# An antibody Fv against an OmpR/PhoB-type domain

The surface this antibody covers is mostly helical, with a few loops and a little strand at its edges. It belongs to an OmpR/PhoB-type domain-containing protein from Paraburkholderia acidicola. All structures and outcomes here are predictions from a structural model, plausible but untested by experiment.

The target sequence: MRLVHDEAGSGSQHEQHVVSTRRAFGEIEFDPTNRSVLRNGVAVRLTRRQFNLAFLLFLHLGGPVSRTMIRDVVWPETFNTQSRTVDTHVCLVRAKLDLYPDSGFRLMSLYGYGYRLERVDEDHA

The starting antibody: VH: EVQLVESGGGLVQPGGSLRLSCAASGFTISEHEIHWVRQAPGKGLEWVGLIEPSESRTIYDPKFQDRATISADNSKNTAYLQMNSLRAEDTAVYYCARGFSRTIVYWGQGTLVTVSS VL: DIQMTQSPSSLSASVGDRVTITCRASRDIRFYLNWYQQKPGKAPKVLIYYPFFSLEGVPSRFSGSGSGTDYTLTISSLQPEDFATYYCLQSLSKPPTFGQGTKVEIK

Backbone model:
Amino acid sequence: MRLVHDEAGSGSQHEQHVVSTRRAFGEIEFDPTNRSVLRNGVAVRLTRRQFNLAFLLFLHLGGPVSRTMIRDVVWPETFNTQSRTVDTHVCLVRAKLDLYPDSGFRLMSLYGYGYRLERVDEDHA
Amino acid sequence: EVQLVESGGGLVQPGGSLRLSCAASGFTISEHEIHWVRQAPGKGLEWVGLIEPSESRTIYDPKFQDRATISADNSKNTAYLQMNSLRAEDTAVYYCARGFSRTIVYWGQGTLVTVSS
Amino acid sequence: DIQMTQSPSSLSASVGDRVTITCRASRDIRFYLNWYQQKPGKAPKVLIYYPFFSLEGVPSRFSGSGSGTDYTLTISSLQPEDFATYYCLQSLSKPPTFGQGTKVEIK
Repeated sequence: MRLVHDEAGSGSQHEQHVVSTRRAFGEIEFDPTNRSVLRNGVAVRLTRRQFNLAFLLFLHLGGPVSRTMIRDVVWPETFNTQSRTVDTHVCLVRAKLDLYPDSGFRLMSLYGYGYRLERVDEDHA
Repeated sequence: EVQLVESGGGLVQPGGSLRLSCAASGFTISEHEIHWVRQAPGKGLEWVGLIEPSESRTIYDPKFQDRATISADNSKNTAYLQMNSLRAEDTAVYYCARGFSRTIVYWGQGTLVTVSS
Repeated sequence: DIQMTQSPSSLSASVGDRVTITCRASRDIRFYLNWYQQKPGKAPKVLIYYPFFSLEGVPSRFSGSGSGTDYTLTISSLQPEDFATYYCLQSLSKPPTFGQGTKVEIK
């Protein structure tokens, strides 16, 4: 779910300070403004590249993300980012955010294309 | 460091032609889209066209298609914009810029072309 | 071609104000939207791309949001150096098209 929490609909004085860019995906919450991510309320330390990759994957939850899209978003300055570099960052993101079926997510390789992050129900795990 | 430097601007007569250069450094132009964008004084940004040098493929905004030609010389790491049949409304700062897939990230400083009536 | 309509065309604001600029596309552009800042006499700079991401060095007061046809650039606390003209650009289809720009002026 994509959400921007504008000042509309809030009853807090703090509305004038912040248009919320925070996005929650179950137990995982991203703050792209501060480049921080929480898992079950606990901060997970990611590099800038790891954060951008993780957030991109969650923005497309349930859908595919091509290697080209990953390169364009995560390395916009670098024209020849190697496939191994992409794969290494995916592995680190999977491990650091615990993106495994037992934790409700599956981060799949799509052979010849890229990756897909899926929410996993316990009935499907 | 990625840089793009436009040159070849100046005063041109109506009906004349311009040929602008976009010299790139810090990257190889044949591996990127090179865009041309212009801006008339006090006006907004207007996309002119692009070249994908690896495939020698060009795309233009239709309003320039008949009189604009974008090219590249990979051995000089330089892209070019040629425009013919210039009019006063072609007076603008012309920028070249490097795209990466669907994002235009790095811009040159621009070169001013003035078409005097 | 995909038409991009920016609003407002101009605005006046004070240092510290929260500023919101919107772009509406004539059809779904699937997050292929970029925001640029341009100061007088200077080339545009990319601020926000794929409307959530920024390069190193872009101040955190700049943030992007939106989906589909509607996208927003927010400056949470306007600084003196932010008085500039802002442009959106759709990059889903060629020709890519700019919005007409939003001039942010000091009140």

Antibody residues carry the label VH or VL, and unlabelled residues belong to the target. Numbering runs sequentially along each chain, without a standard antibody scheme. Each mutant is built on the running best, initially the starting antibody, and compared with it.

## VL CDR2 and its neighbours

What happens on changing VH tyrosine 106 to tryptophan, VL tyrosine 50 to tryptophan and VL serine 54 to tryptophan? The modelled interface deteriorates sharply. In CDR2, VL Tyr50 lies against Leu56, Met69 and Val73 and hydrogen-bonds to His60. Tryptophan gives up Leu56 and the hydrogen bond, perhaps because it is bulkier and lacks the hydroxyl. VL Trp54 adds packing with Arg35 and Arg48, and VH Trp106 still meets Glu77, but the set is dropped.

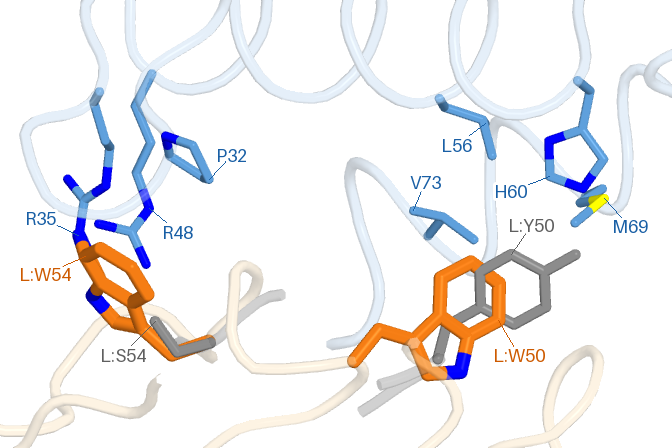
VL tyrosine 50 to tryptophan and serine 54 to tryptophan near Arg48, His60 and Val73, with old side chains gray, new ones orange and target residues blue. The close-ups each come from a single predicted structure, whose polar contacts are dashed; the description keeps to bonds found in a majority of the models.

How about VH serine 101 to glycine, VL tyrosine 49 to leucine and VL leucine 55 to tyrosine? The deterioration is large, and the model cannot place the antibody reliably. In the running best, VH Ser101 in CDR3 hydrogen-bonds to Asp72, framework residue VL Tyr49 bonds to the Val73 backbone, and VL Leu55 rests against Pro76. Removing both hydroxyls is a plausible cause, though no edit is isolated.

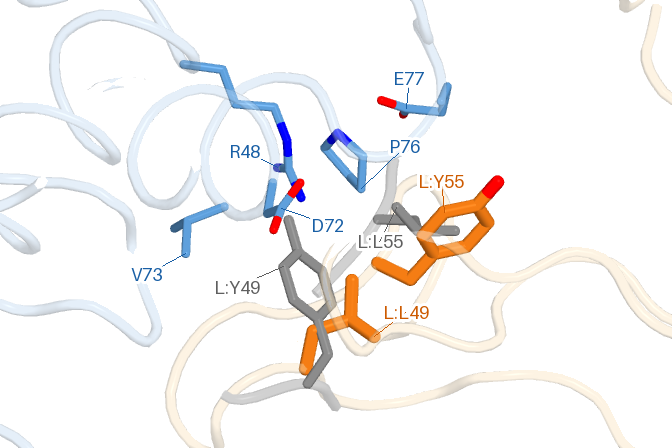
VL leucine 55 to tyrosine and tyrosine 49 to leucine, overlaid on the earlier pose near Val73 and Pro76.

What follows from VH arginine 98 to glutamine, VL tyrosine 50 to aspartate and VL phenylalanine 53 to tyrosine? Again the modelled interface deteriorates badly, leaving no trustworthy arrangement. VH Arg98 starts out bonded to the Glu77 backbone, and VL Phe53 nestles among Asn52, Phe55, Leu56, Leu59 and Val73. Aspartate at VL 50 would bring a charge to a largely greasy patch, which may be costly.

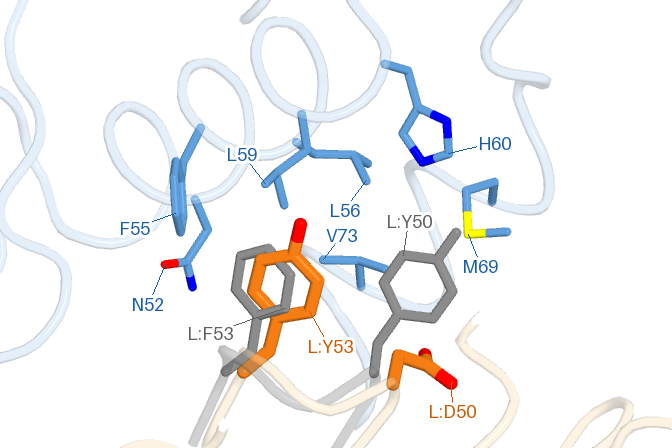
VL phenylalanine 53 to tyrosine and tyrosine 50 to aspartate, overlaid on the earlier pose by Phe55, Leu56 and His60.

Where do VH serine 101 to asparagine, VH tyrosine 106 to lysine and VL phenylalanine 31 to glutamine lead? To a steep deterioration of the modelled interface. VH Asn101 loses the Asp72 bond and only grazes Met69, while VH Lys106 leaves Glu77 despite its opposite charge. VL Gln31 in CDR1 gains a bond to Arg23, but the antibody moves, separating VL Tyr50 from Leu56 and VL Phe52 from Leu59.

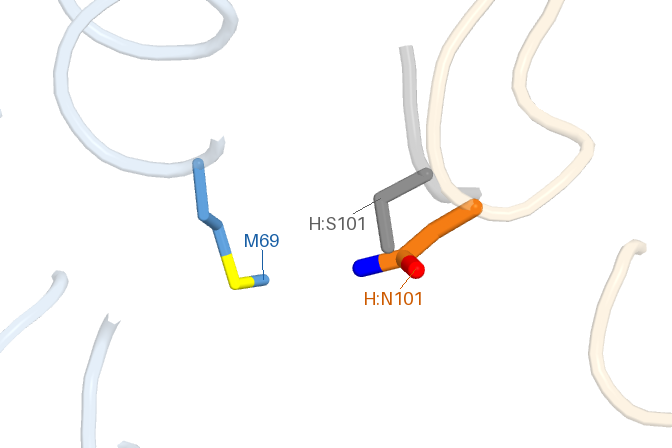
VH serine 101 to asparagine beside Met69, with the old binder overlaid on the new pose.

And VL phenylalanine 31 to leucine, tyrosine 50 to glutamine and phenylalanine 53 to tryptophan? The modelled interface deteriorates so far that no dependable pose emerges. VL Phe31 has no lasting contact to lose, so suspicion falls on the other two edits, which together alter the rings covering Leu56 and Val73.

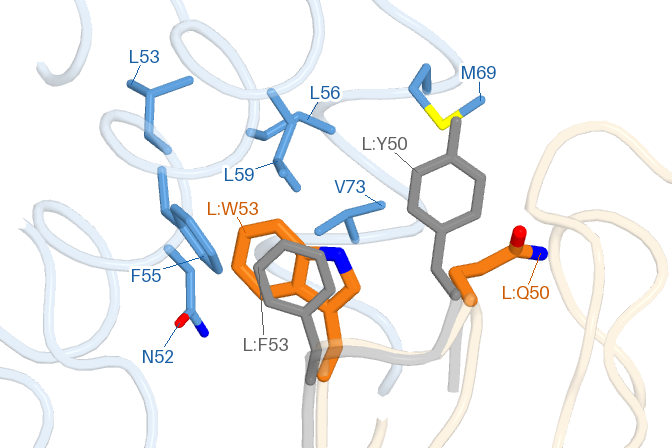
VL phenylalanine 53 to tryptophan and tyrosine 50 to glutamine, overlaid on the earlier pose near Leu56, Met69 and Val73.

## The VH loops, from Asp72 to Phe79

What comes of VH glutamate 31 to tryptophan, VH serine 101 to arginine and VL phenylalanine 52 to tryptophan? The modelled interface deteriorates. VH Arg101 turns the hydrogen bond with Asp72 into a salt bridge, and VH Trp31 in CDR1 keeps its contact with Phe79. VL Trp52 holds Phe55 and Leu59 but loses Arg23. These contacts offer no clear explanation for the decline.

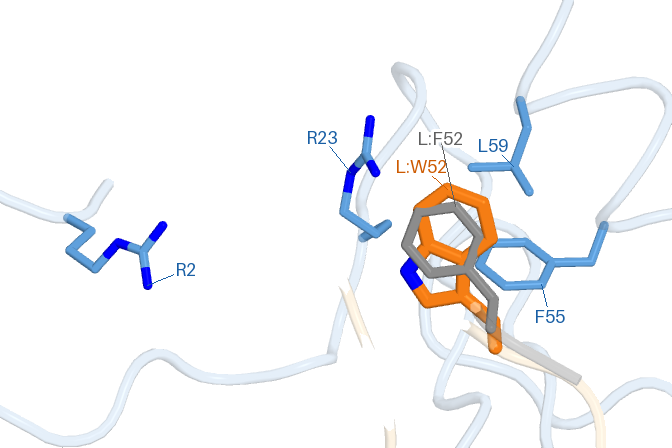
VL phenylalanine 52 to tryptophan among Arg23, Phe55 and Leu59.

What about VH phenylalanine 100 to leucine with VH valine 105 to leucine, both in CDR3? The modelled interface improves, and this mutant becomes the running best. VH Leu100 touches Asp72 just as the ring did. VH Leu105 reaches Pro76, where valine had no stable contact, so the longer hydrophobic side chain may close a gap. The backbone of VL Gly66 also gains a bond to Arg23.

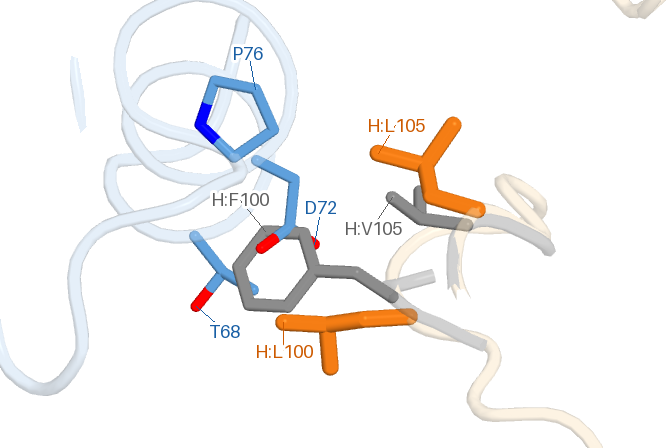
VH phenylalanine 100 to leucine and valine 105 to leucine near Asp72 and Pro76, with the old binder overlaid on the new pose.

How does the design respond to VH arginine 98 to lysine, VH leucine 100 to tryptophan and VL tyrosine 49 to serine? With a large deterioration. VH Lys98 gives up arginine's hydrogen bond, by now to the Pro76 backbone, and joins VH Trp100 against Phe79. VL Ser49, probably too short, loses Val73. The antibody resettles, and VL Tyr50 parts from Leu56 and His60.

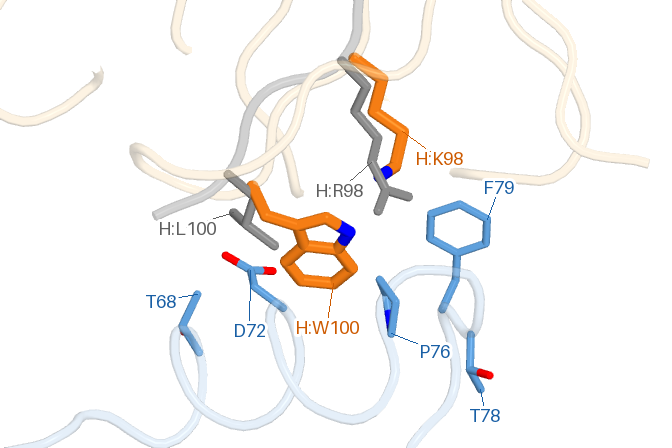
VH leucine 100 to tryptophan and arginine 98 to lysine near Asp72, Pro76 and Phe79.

What is the effect of VH glutamate 31 to aspartate, histidine 32 to glycine and tyrosine 106 to phenylalanine? The modelled interface improves, and all three edits are carried forward. The old CDR1 residues only skim the target around Phe79. Now VH Asp31 forms a salt bridge with Arg71, while VH Gly32 sits clear. VH Phe106 lacks tyrosine's hydrogen bonds to the Pro76 and Glu77 backbone but lies against both residues, and VL Ser63 picks up Thr33. The credit cannot be divided.

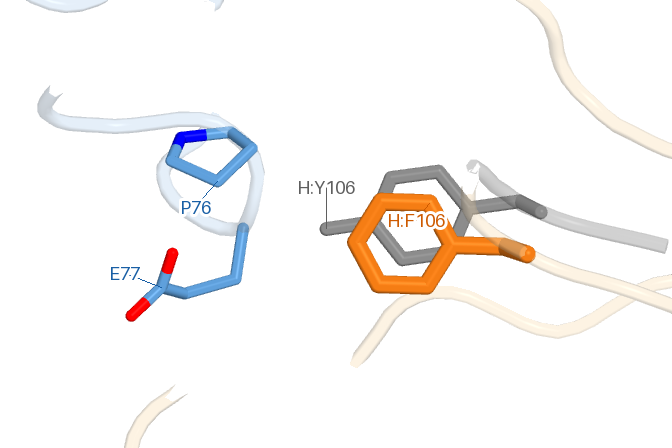
VH tyrosine 106 to phenylalanine beside Pro76 and Glu77.

## The helical face around Leu56 and Val73

Do VH aspartate 31 to serine and VL phenylalanine 53 to tyrosine make a difference? The modelled interface holds about level, and the running best stays. VH Ser31 loses the Arg71 salt bridge. VL Tyr53 trades some hydrophobic packing for hydrogen bonds to the backbone of Asn52 and Leu56. Unless the effects cancel, the salt bridge is dispensable and tyrosine is tolerated here, suggesting it was not the main problem when tried earlier.

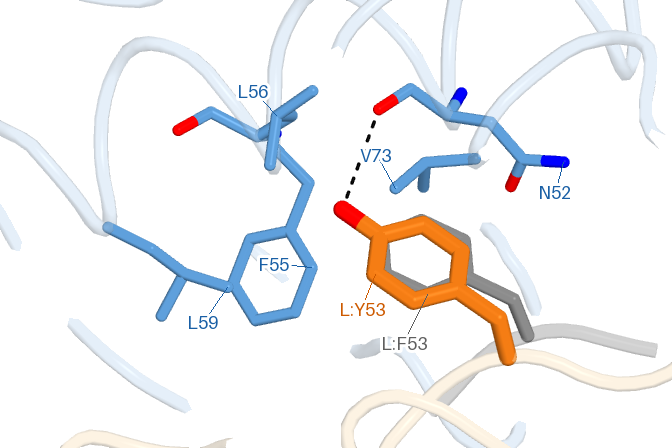
VL phenylalanine 53 to tyrosine among Asn52, Phe55, Leu56, Leu59 and Val73.

What do VH threonine 103 to asparagine, VL arginine 30 to glycine and VL phenylalanine 52 to tyrosine bring? An improvement in the modelled interface, and a new running best. The first two positions, in VH CDR3 and VL CDR1, make no lasting contact before or after. VL Tyr52 keeps Phe55 and Leu59 while releasing Arg23 and Pro32. New packing appears elsewhere: VH Ser101 with Met69, VL Phe31 with His60 and VL Tyr50 with Val73. The benefit may therefore be indirect.

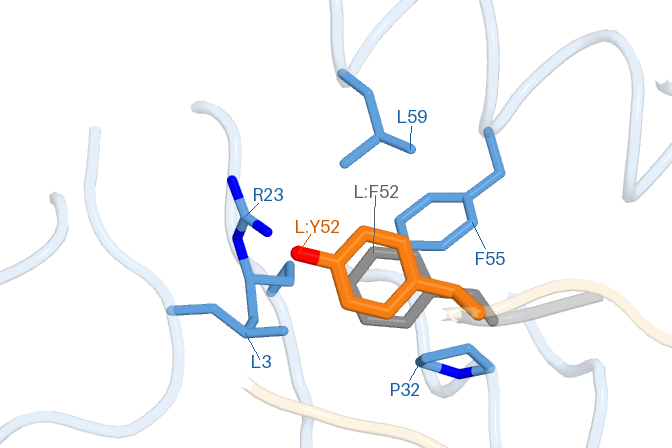
VL phenylalanine 52 to tyrosine near Arg23, Pro32, Phe55 and Leu59.

How do VH phenylalanine 106 to valine and VL tyrosine 50 to glutamine fare? The modelled interface deteriorates. VH Val106 falls away from Pro76 and Glu77, and VL Gln50 retains only Val73, losing Leu56, Met69 and His60. Both edits swap a broad ring for something smaller, which probably leaves the surface less well covered, and the antibody slides to a different position.

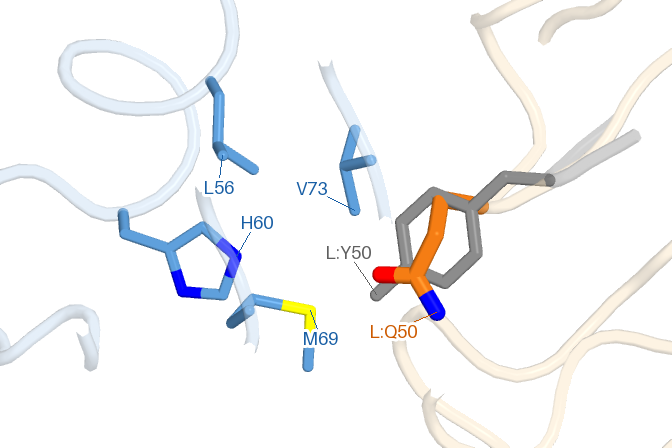
VL tyrosine 50 to glutamine near Leu56, His60, Met69 and Val73.

What of VH serine 101 to asparagine, VH leucine 105 to methionine and VL tyrosine 52 to asparagine? Here the modelled interface deteriorates heavily. VH Met105 preserves the Pro76 contact, but VH Asn101 again fails to bond with Asp72, touching Met69 and Val73 instead. Small, polar VL Asn52 loses Leu59 and merely brushes Phe55. As the antibody reorients, VL Phe53 also lets go of Leu56.

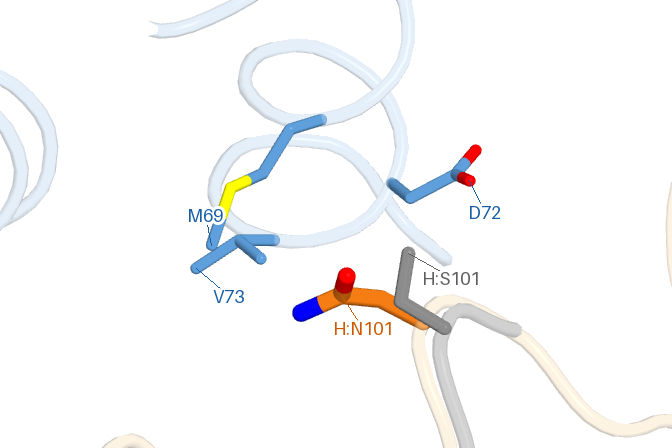
VH serine 101 to asparagine near Met69, Asp72 and Val73, with the old binder overlaid on the new pose.

What results from VL phenylalanine 31 to tryptophan, tyrosine 50 to leucine and leucine 55 to lysine? A large deterioration in the modelled interface. VL Lys55 keeps leucine's contacts with Arg48, Pro76 and Glu77. VL Trp31 holds Leu59 but loses His60, and VL Leu50 makes only glancing contact with Met69 and Val73. Hydrophobicity alone seems a poor substitute for tyrosine's shape and hydroxyl.

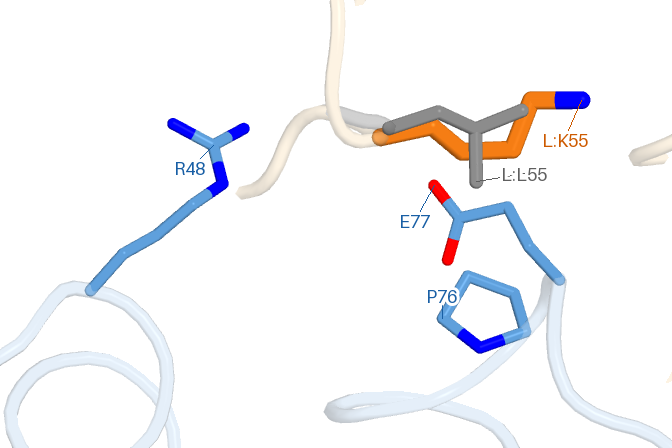
VL leucine 55 to lysine beside Arg48, Pro76 and Glu77.

## VH CDR3 and the Pro76 loop

What changes with VH phenylalanine 106 to tyrosine and VL lysine 94 to threonine? The modelled interface is essentially no better or worse, so neither edit is kept. With the antibody repositioned, VH Tyr106 exchanges packing against Pro76 and Glu77 for a hydrogen bond to the Pro76 backbone. VL 94, in CDR3, stays off the target. Either ring appears workable at VH 106.

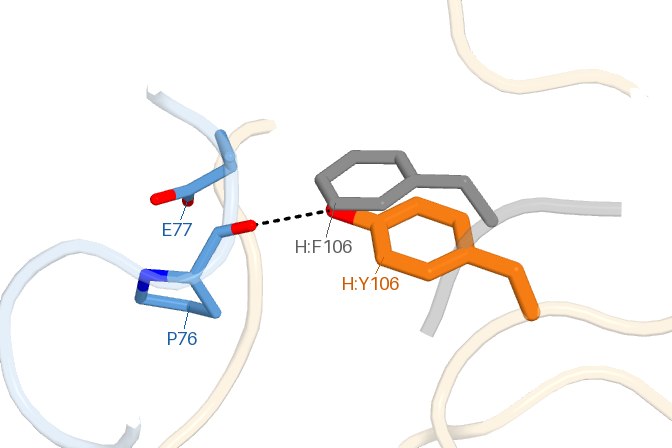
VH phenylalanine 106 to tyrosine beside Pro76 and Glu77.

How do VH serine 101 to arginine and VL phenylalanine 53 to tryptophan play out? The modelled interface deteriorates. VH Arg101 makes a salt bridge with Asp72 and bonds to the backbone of Arg71, Trp75, Thr78 and Phe79. VL Trp53 keeps the old packing and adds a bond to Asn52. Yet the antibody moves, and VH Leu100 and VH Phe106 both leave Pro76. Making room for the larger side chains may cost more than their bonds return.

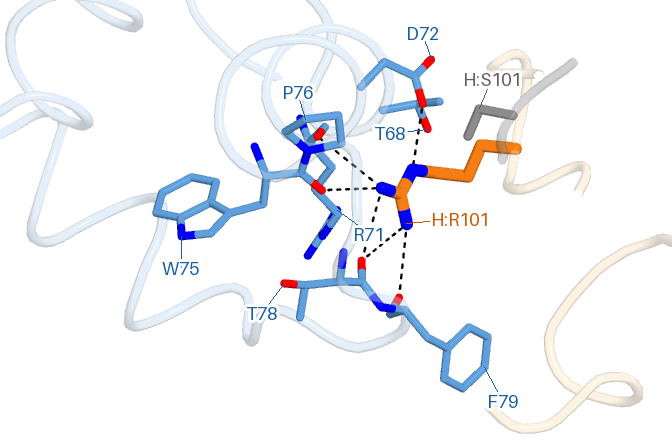
VH serine 101 to arginine near Arg71, Asp72, Trp75 and Phe79, with the old binder overlaid on the new pose.

## The whole interface

The best design overall is the mutant that introduced VL Tyr52: VH: EVQLVESGGGLVQPGGSLRLSCAASGFTISDGEIHWVRQAPGKGLEWVGLIEPSESRTIYDPKFQDRATISADNSKNTAYLQMNSLRAEDTAVYYCARGLSRNILFWGQGTLVTVSS VL: DIQMTQSPSSLSASVGDRVTITCRASRDIGFYLNWYQQKPGKAPKVLIYYPYFSLEGVPSRFSGSGSGTDYTLTISSLQPEDFATYYCLQSLSKPPTFGQGTKVEIK

It carries Asp31, Gly32, Leu100, Asn103, Leu105 and Phe106 in VH, and Gly30 and Tyr52 in VL. Its modelled interface is greatly improved over the start and is predicted with confidence, although the Arg71 salt bridge is no longer among its stable contacts.

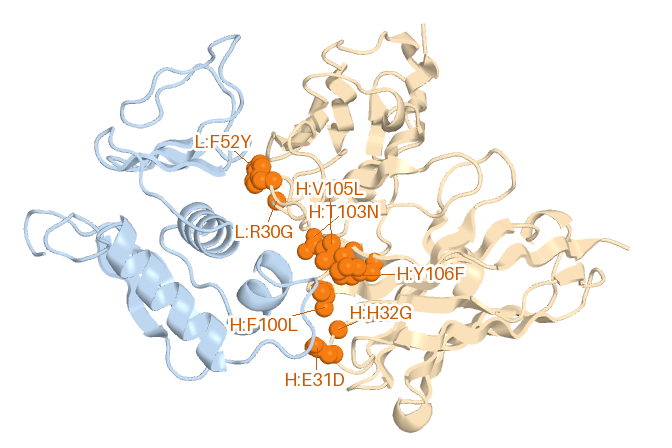
The final complex, with the target pale blue, the binder pale orange and side chains that differ from the start shown as orange spheres.

## What this target wants from a binder

The predictions favor aromatic cover from VL CDR2 over Phe55, Leu56, Leu59, Met69 and Val73. That means tyrosine at VL 50, which also bonds to His60, and phenylalanine or tyrosine at VL 52 and VL 53. Beside them, VL Tyr49 supplies both packing and a backbone hydrogen bond at Val73, while VL Ser54 and VL Leu55 engage Arg48.

In VH CDR3, they favor a small serine at 101 to bond with Asp72, leucines at 100 and 105 around Pro76, and phenylalanine or tyrosine at 106.

Because edits always came in groups, the cautions are inferences. Every mutant replacing VL Tyr49, VL Tyr50, VH Arg98 or VH Ser101 has a poorer modelled interface, as does every mutant introducing a tryptophan. The predictions argue against shrinking the contact rings, and against adding bulk or a salt bridge at the expense of the existing fit.